The target was the protein component of ribonuclease P from Clostridia: MAKIQTLTLNKEFKRAYYRGRSFATPVLVVYALKNRSGENRLGLTATKKVGKAVKRNRARRVMREAFYLIEQELAQGYDFVLVARVRTAFVSMQQVLEALRRACEKLGLLR

The starting binder was a 124-residue nanobody: QVQLQESGGGLVQPGSSLRLSCAASGFDNYAYYMHWVRQAPGKGPEWVSSIDLFDGDTNYATSVKGRFSISRDNPSKTLYLQMNSLRPEDSAVYYCARGPTDDIDVDDLDSEYRGQGTQVTVSS

This is the structural model for those sequences.
Amino acid sequence: MAKIQTLTLNKEFKRAYYRGRSFATPVLVVYALKNRSGENRLGLTATKKVGKAVKRNRARRVMREAFYLIEQELAQGYDFVLVARVRTAFVSMQQVLEALRRACEKLGLLR
Amino acid sequence: QVQLQESGGGLVQPGSSLRLSCAASGFDNYAYYMHWVRQAPGKGPEWVSSIDLFDGDTNYATSVKGRFSISRDNPSKTLYLQMNSLRPEDSAVYYCARGPTDDIDVDDLDSEYRGQGTQVTVSS
Repeated sequence: MAKIQTLTLNKEFKRAYYRGRSFATPVLVVYALKNRSGENRLGLTATKKVGKAVKRNRARRVMREAFYLIEQELAQGYDFVLVARVRTAFVSMQQVLEALRRACEKLGLLR
Repeated sequence: QVQLQESGGGLVQPGSSLRLSCAASGFDNYAYYMHWVRQAPGKGPEWVSSIDLFDGDTNYATSVKGRFSISRDNPSKTLYLQMNSLRPEDSAVYYCARGPTDDIDVDDLDSEYRGQGTQVTVSS
């Protein structure tokens, strides 16, 4: 599987949150900010509101899997941060993918 | 760019009420939380309350629970803090801030990510 670069620094997440464009769905929230590297990078956030560790880990996993499936359809050169909502841990990966695709379409990030 | 402007502070006597407002602009969806944070002279910043703009879920610091009420009006992009039964220890500059989650790092809250603040002074 292709390796997608990940965001590792708090300041990278904060830049996306505060300077990026965003779109919320009932399933997840997408933040996107153009970067200078030319490659997409992925950050994943699930807080305690999502649930205990098992629920948070599932939420991150399904969002990561959905992003990997759609990534080749996206514009390149963006930092993406996906933020789980409560429902993220309770829906199928296909539902997460559909929500992610919808959000990216609204943000003008589908090729 | 998101801009936040607090208002509604003032000098009041103990036991009084005040309603703070935070006018927000530069965003077109409800994808985030809004927070009130306060800072008294010589003290570190203290989280006060948060609201999820998407579903209206609220949370409060123990020191203000039962006395303060956070609310929002999404069409007008305005956040409110109703403060009742004010005490001298509530005196502070109050800031509103936007964030992606219910977890806000009050110690790393740059002025670019909050408003300029509104002063509340509770004194007899």

The site combined basic side chains (K14, R19, K48, K49, R85), a group of tyrosines (Y17, Y18, Y31) and small or aliphatic strand residues (S22, A24, V29, V83). The nanobody initially set CDR1 against the strands, CDR2 against target K49 and R85, and CDR3 across the tyrosines and toward target K14 and R19. Numbering is sequential along each chain and follows no antibody scheme.

All structures and outcomes were computed predictions, and none was measured experimentally. Each mutant carried replacements in the parent, the best nanobody up to that point.

## Mutant 1: D52Y+T101Y

D52 in CDR2 formed salt bridges with target K49 and R85, while T101 in CDR3 rested against target T47. Replacing both with tyrosine was predicted to destabilize the complex severely. No reliable pose emerged, so lost charge pairing and added bulk remained only possible causes.

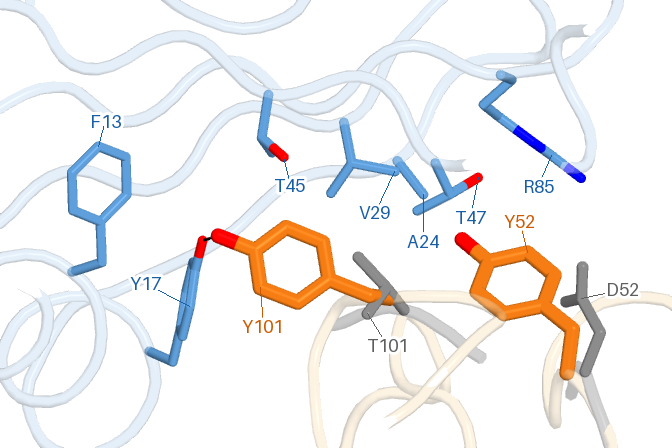
D52Y+T101Y near target T47 and R85, with old side chains in gray, new ones in orange and target residues in blue. Dashes in these pictures mark polar contacts in a single prediction; some don't hold up in repeat predictions, and the text doesn't count them.

## Mutant 2: P100L

P100 in CDR3 lay against target Y17 and Y31. With leucine there, the mutant came out behind in the prediction. Its placement on the target was uncertain, but proline may have offered both a compact surface for the aromatic rings and a restraint on the loop.

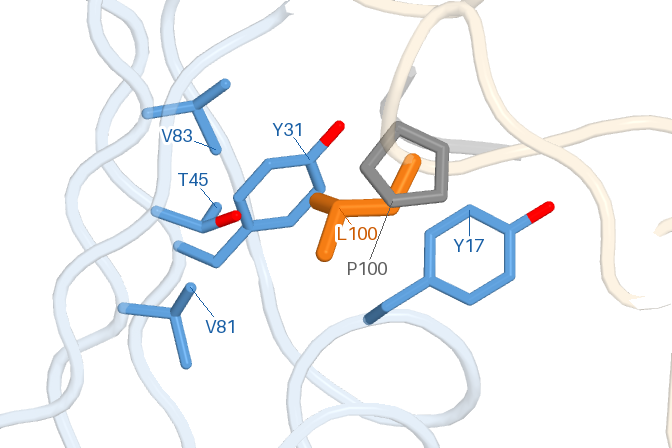
P100L beside target Y17, Y31 and V83.

## Mutant 3: D28N+D103E

Neither D28 in CDR1 nor D103 in CDR3 touched the target consistently. The two replacements were predicted to stabilize the complex, and this mutant became the parent.

E103 reached target T47 and hydrogen-bonded to the backbone of target K48, while N28 still made no lasting contact. Binder D102 settled against target K49, although binder D55 lost its salt bridge to that lysine and binder R98 its bond to the target Y17 backbone. Glutamate's longer reach was a plausible cause, but the replacements were not separated.

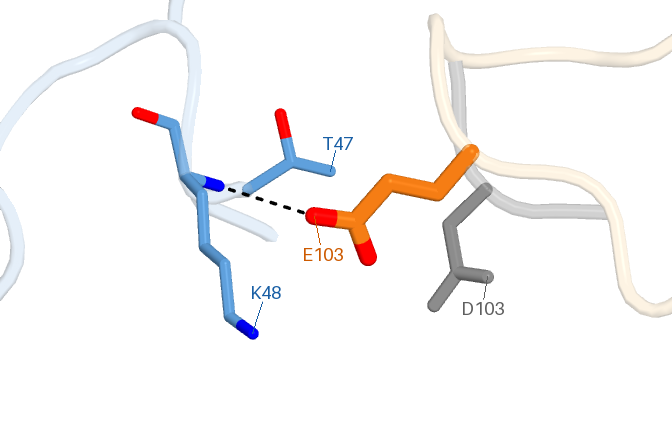
D103E next to target T47 and K48.

## Mutant 4: N29F

N29 in CDR1 hydrogen-bonded to target S22. The predicted effect of phenylalanine was positive, and it was carried forward.

F29 itself had no persistent partner on the target. Instead, binder N28 bonded to the backbone of target S22, binder Y32 leaned on that serine, and binder L53 met target R85, while binder F54 left target P26. The benefit was probably indirect, arising from a reseating of CDR1.

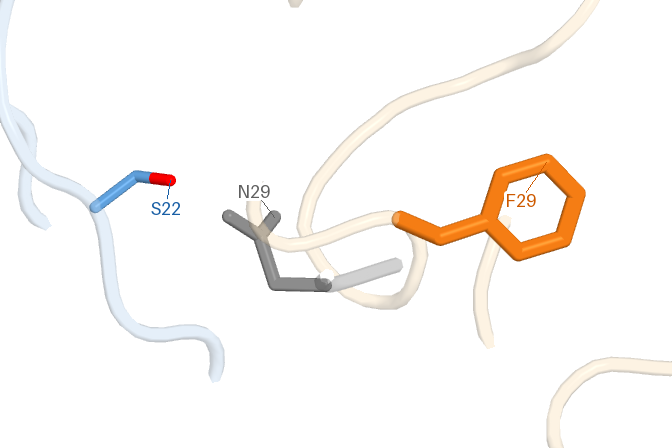
N29F with target S22.

## Mutant 5: D55E+D108Y

D55 in CDR2 no longer had a regular partner, whereas D108 in CDR3 formed a salt bridge with target K14. This mutant came out far behind in the prediction. E55 remained unengaged, Y108 only grazed K14, and binder Y113 lost contact with that lysine. Removal of the charge pair was the likelier cause, though D55E could have contributed.

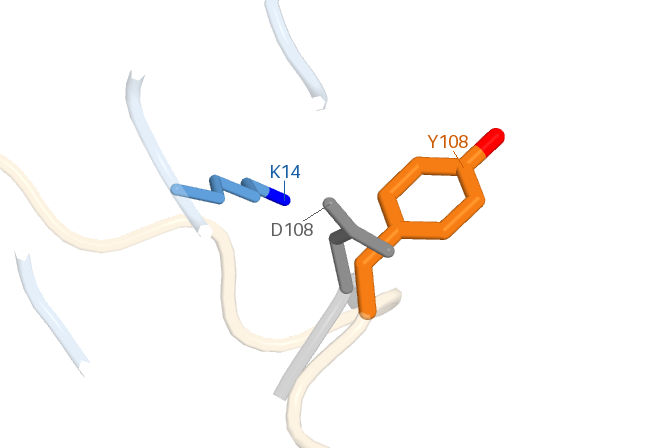
D108Y with target K14.

## Mutant 6: Y32I

Y32 in CDR1 hydrogen-bonded to the backbone of target Y17 and lay against target S22 and Y31. Isoleucine was predicted to be very harmful. It made only marginal contact with target Y31, while binder Y33 lost its bond to target K49 and binder Y113 its contact with target K14. A shorter, branched side chain apparently could not fill the space of the flat ring.

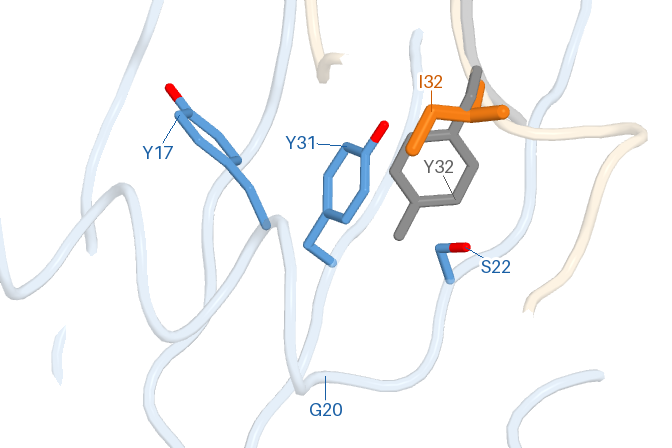
Y32I among target Y17, S22 and Y31.

## Mutant 7: Y30N+Y32F+D57S

Y30 in CDR1 brushed target A24, Y32 spanned target Y17, S22 and Y31, and D57 in CDR2 formed a salt bridge with target K49. The predicted effect of replacing all three was neutral, and the parent was kept.

N30 still skimmed target A24, F32 packed against target Y17, Y18 and Y31, and S57 hydrogen-bonded to target K49. Compared with isoleucine, this suggested that the ring at position 32 mattered more than its hydroxyl.

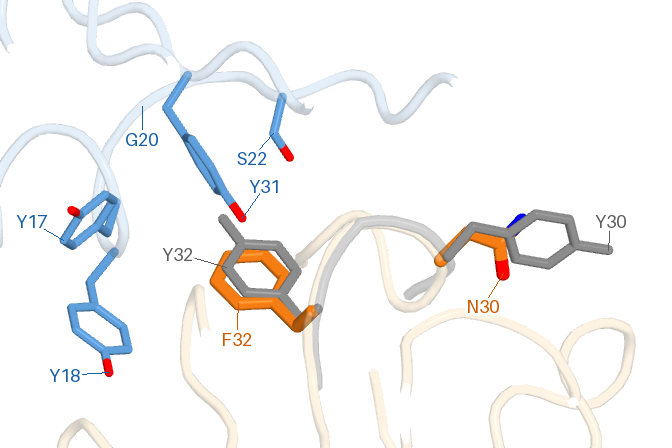
Y30N+Y32F with target Y17, Y18, S22 and Y31.

## Mutant 8: D57S

D57, the salt-bridge partner of target K49, was next replaced alone. The change was predicted to be harmless but offered no gain and was not retained. Serine hydrogen-bonded to the lysine, and binder Y32 lost contact with target S22. A neutral partner probably sufficed because binder D52 already supplied a countercharge.

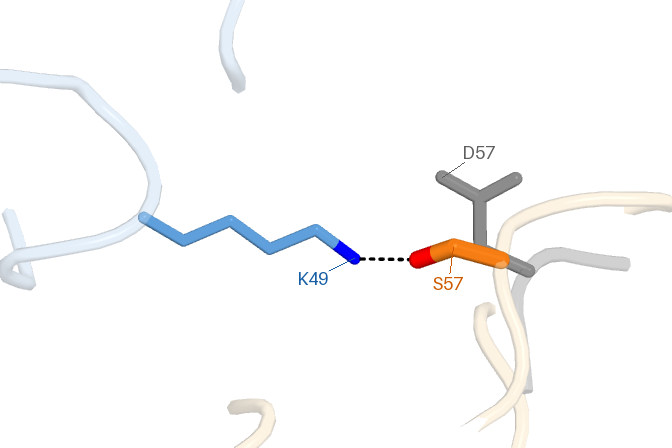
D57S beside target K49.

## Mutant 9: Y30N+F54L+D57S

F54 in CDR2 rested on target A24 and R85, Y30 lightly touched target A24, and D57 paired with target K49. The triple mutant came out ahead in the prediction and became the parent.

L54 kept only the contact with R85, N30 remained peripheral, and S57 hydrogen-bonded to K49. Since Y30N and D57S had appeared in neutral mutants, F54L was a candidate for the gain, but it was never tested alone. The contacts offered no clear explanation.

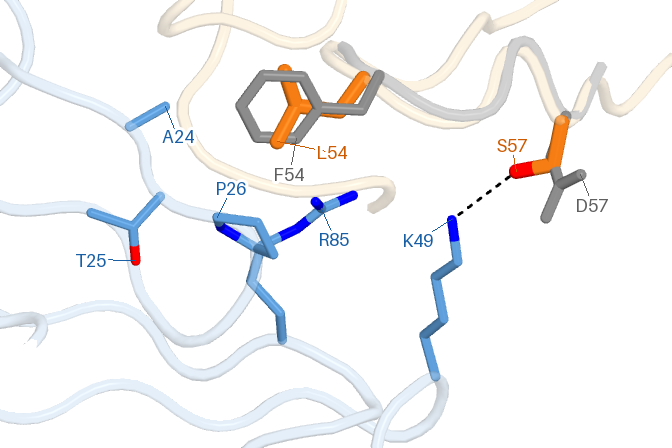
F54L+D57S near target A24, K49 and R85.

## Mutant 10: T101R

T101 in CDR3 sat against target T47. Arginine was predicted to destabilize the complex strongly. It still touched T47, but binder E103 moved from there to target K48, and binder Y33 lost its bond to target K49. A long, positive side chain probably crowded its neighbours and suited this lysine-rich region poorly.

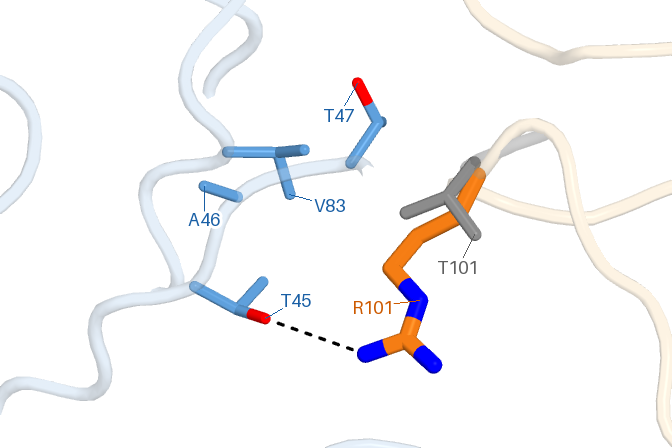
T101R beside target T45, T47 and V83.

## Mutant 11: N28D+Y32I

N28 and Y32 bonded to the backbones of target S22 and Y17, respectively, and Y32 also contacted target Y31. The predicted effect of replacing both was strongly negative.

Neither new residue held on to the target. Binder L53 and L54 gained contacts along target A24 to P26, but binder A31 lost its backbone bond to target Y31, and binder Y33 and D52 both released target K49. Y32I had been damaging alone and may have been sufficient here.

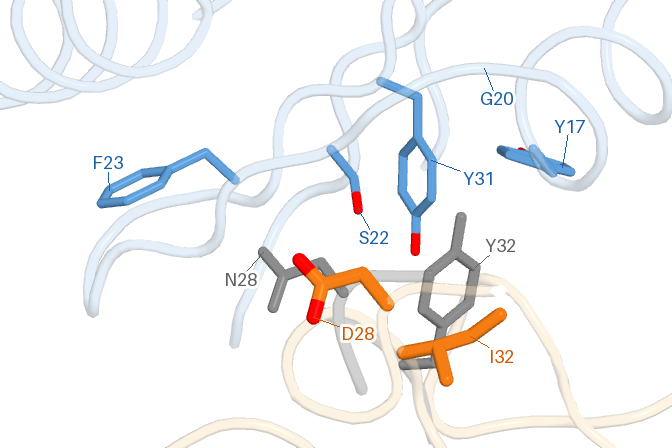
N28D+Y32I with target Y17, S22 and Y31.

## Mutant 12: R98N+D102N

In CDR3, R98 lay against target Y18 and hydrogen-bonded with it, each residue using the other's backbone. D102 bonded to target T47 and touched target K49. The double replacement was predicted to be highly harmful.

N98 kept only the bond from its own backbone, whereas N102 preserved both contacts. The reduced hold on Y18 was a likely cause, although losing a negative charge beside K49 may also have mattered.

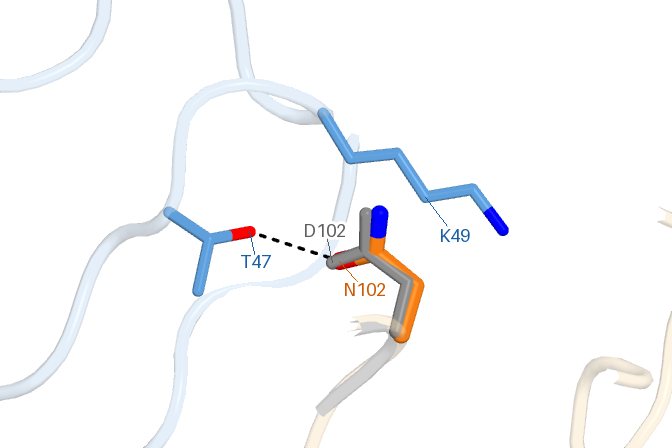
D102N next to target T47 and K49.

## Mutant 13: F29N+Y32F+D55S

F29 had no lasting target contact, Y32 engaged target Y17 and Y31, and D55 only grazed target K49 and R85. In the prediction, this mutant fell behind the parent.

N29 and S55 were as peripheral as their predecessors, but the pose shifted and F32 moved onto target S22, A24 and V29. Binder N28 and A31 lost their hydrogen bonds, despite new contacts for binder L54, P100 and T101. Reversing the helpful N29F may have unseated CDR1, though the three effects could not be separated.

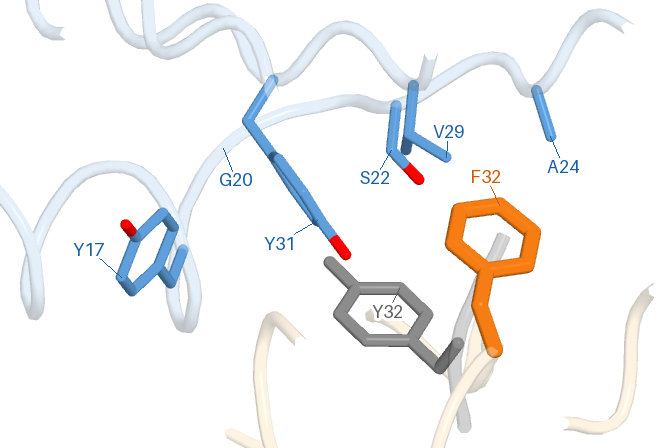
Y32F among target Y17, S22, A24, V29 and Y31.

## Mutant 14: Y32F+L54F+Y113D

Y32 contacted target Y17 and Y31, L54 lay on target R85, and Y113 in CDR3 leaned on target Y18. Together the replacements were predicted to be strongly destabilizing.

F32 touched both tyrosines without the hydrogen bond, F54 added target A24 and T25, and D113 still reached Y18. The contacts did little to explain so large a loss. Aspartate would, however, offer a tyrosine much less surface than another ring, and L54F undid part of a favorable combination.

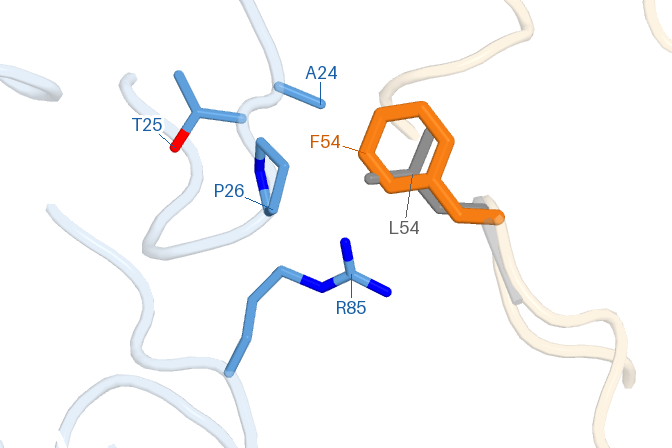
L54F near target A24, T25 and R85.

## Mutant 15: P100V+Y113H

P100 rested on target Y17 and Y31, and Y113 on target Y18. The prediction placed this mutant far behind the parent.

Valine kept proline's partners and added target Y18 and V83, while H113 stayed on Y18. However, binder R98 lost its backbone bond to Y18, and binder D102 and E103 lost their interactions with target T47. As with P100L, removing proline may have altered the shape of CDR3, although histidine could have shared the cost.

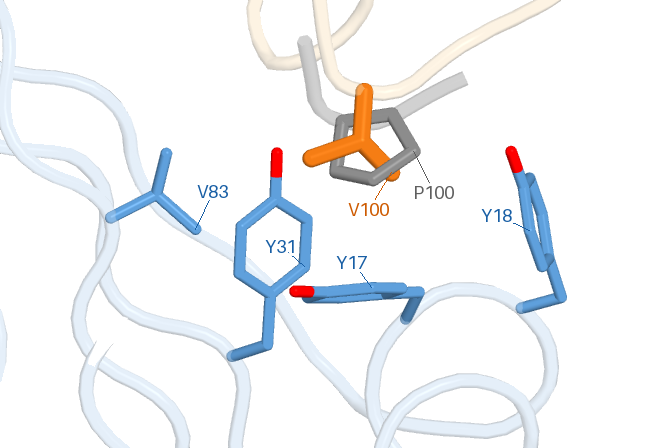
P100V among target Y17, Y18, Y31 and V83.

## Mutant 16: L53P+S57D

In CDR2, L53 lay against target R85 and S57 hydrogen-bonded to target K49. This mutant came out about level in the prediction and was not adopted. P53 scarcely reached R85, D57 restored the salt bridge, and binder L54 picked up target A24 and T25. Either both positions were tolerant or small gains and losses cancelled.

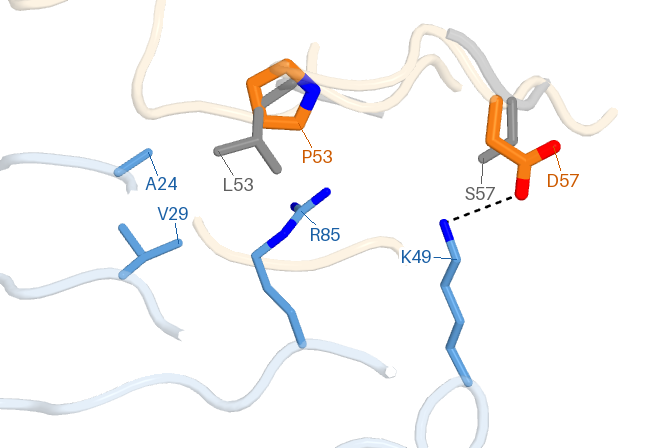
L53P+S57D with target A24, K49 and R85.

## Mutant 17: N28T+D55S+E103D

N28 bonded to the backbone of target S22, D55 skimmed target K49 and R85, and E103 rested on target T47. The predicted effect was large and negative, and no dependable pose was obtained. Both positions changed in mutant 3 had been altered again, which may explain the loss, but no single replacement could be blamed.

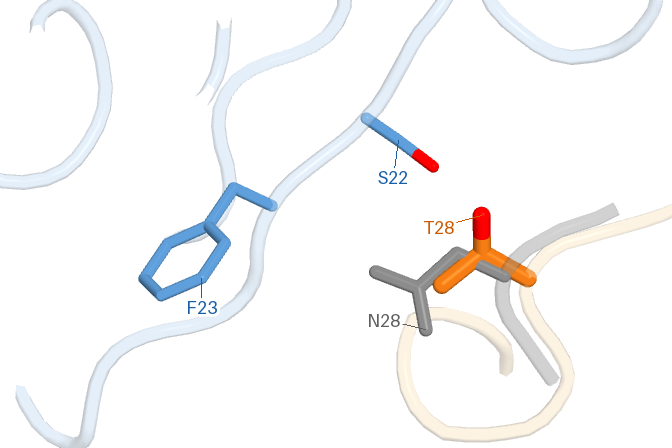
N28T beside target S22 and F23.

## Mutant 18: Y32I

In the current parent, Y32 still bonded to the target Y17 backbone and lay against target Y31. Isoleucine was again predicted to destabilize the complex greatly.

I32 hardly reached Y31, binder N28 and A31 let go of target S22, and binder Y33 lost its bond to target K49. New contacts from binder L54 and T101 did not compensate. The ring thus appeared to support the placement of much of CDR1.

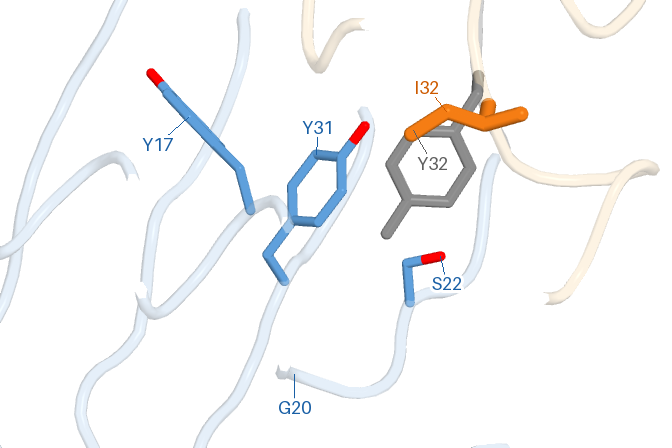
Y32I with target Y17, G20, S22 and Y31.

## The resulting design and the target's preferences

The best design was mutant 9, which carried D28N+N29F+Y30N+F54L+D57S+D103E and came out far ahead of the starting nanobody in the prediction, with a confidently modelled interface.

Its sequence was: QVQLQESGGGLVQPGSSLRLSCAASGFNFNAYYMHWVRQAPGKGPEWVSSIDLLDGSTNYATSVKGRFSISRDNPSKTLYLQMNSLRPEDSAVYYCARGPTDEIDVDDLDSEYRGQGTQVTVSS

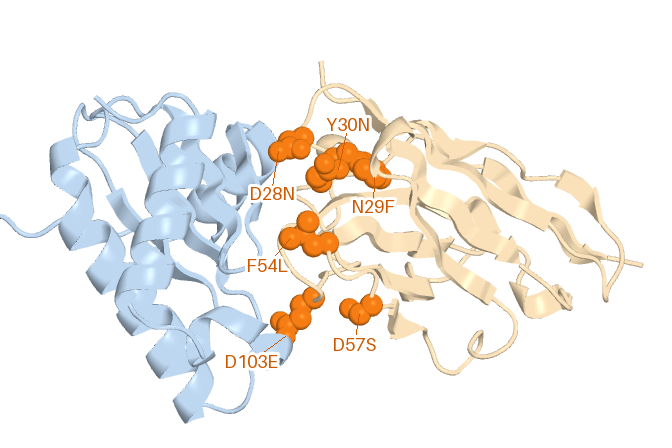
The final complex, with the target in pale blue, the binder in pale orange and side chains that differ from the start as orange spheres.

The predictions favored rings against the target's tyrosines. The clearest cases were an aromatic residue at binder position 32 and proline at 100, where isoleucine and leucine, respectively, were harmful alone. Binder R98 and Y113 also appeared worth keeping against target Y18, although that evidence came from combined replacements. In CDR1, phenylalanine was preferred at 29 despite lacking a direct contact, with N28 bonding to the backbone of target S22.

Around this core, the favored design met the basic residues with acids: binder D52 paired with target K49 and R85, D108 with target K14, and E112 with target R19. It set a small T101 and acidic D102 and E103 against target T47, and leucines at 53 and 54 against target R85. Not every charge was needed, since position 57 accepted serine or aspartate. The predictions argued against arginine at 101, against stripping the acids from 52 or 108 in the combinations tried, and against extra nonpolar contacts that came at the expense of the hydrogen bonds seating CDR1 and CDR3.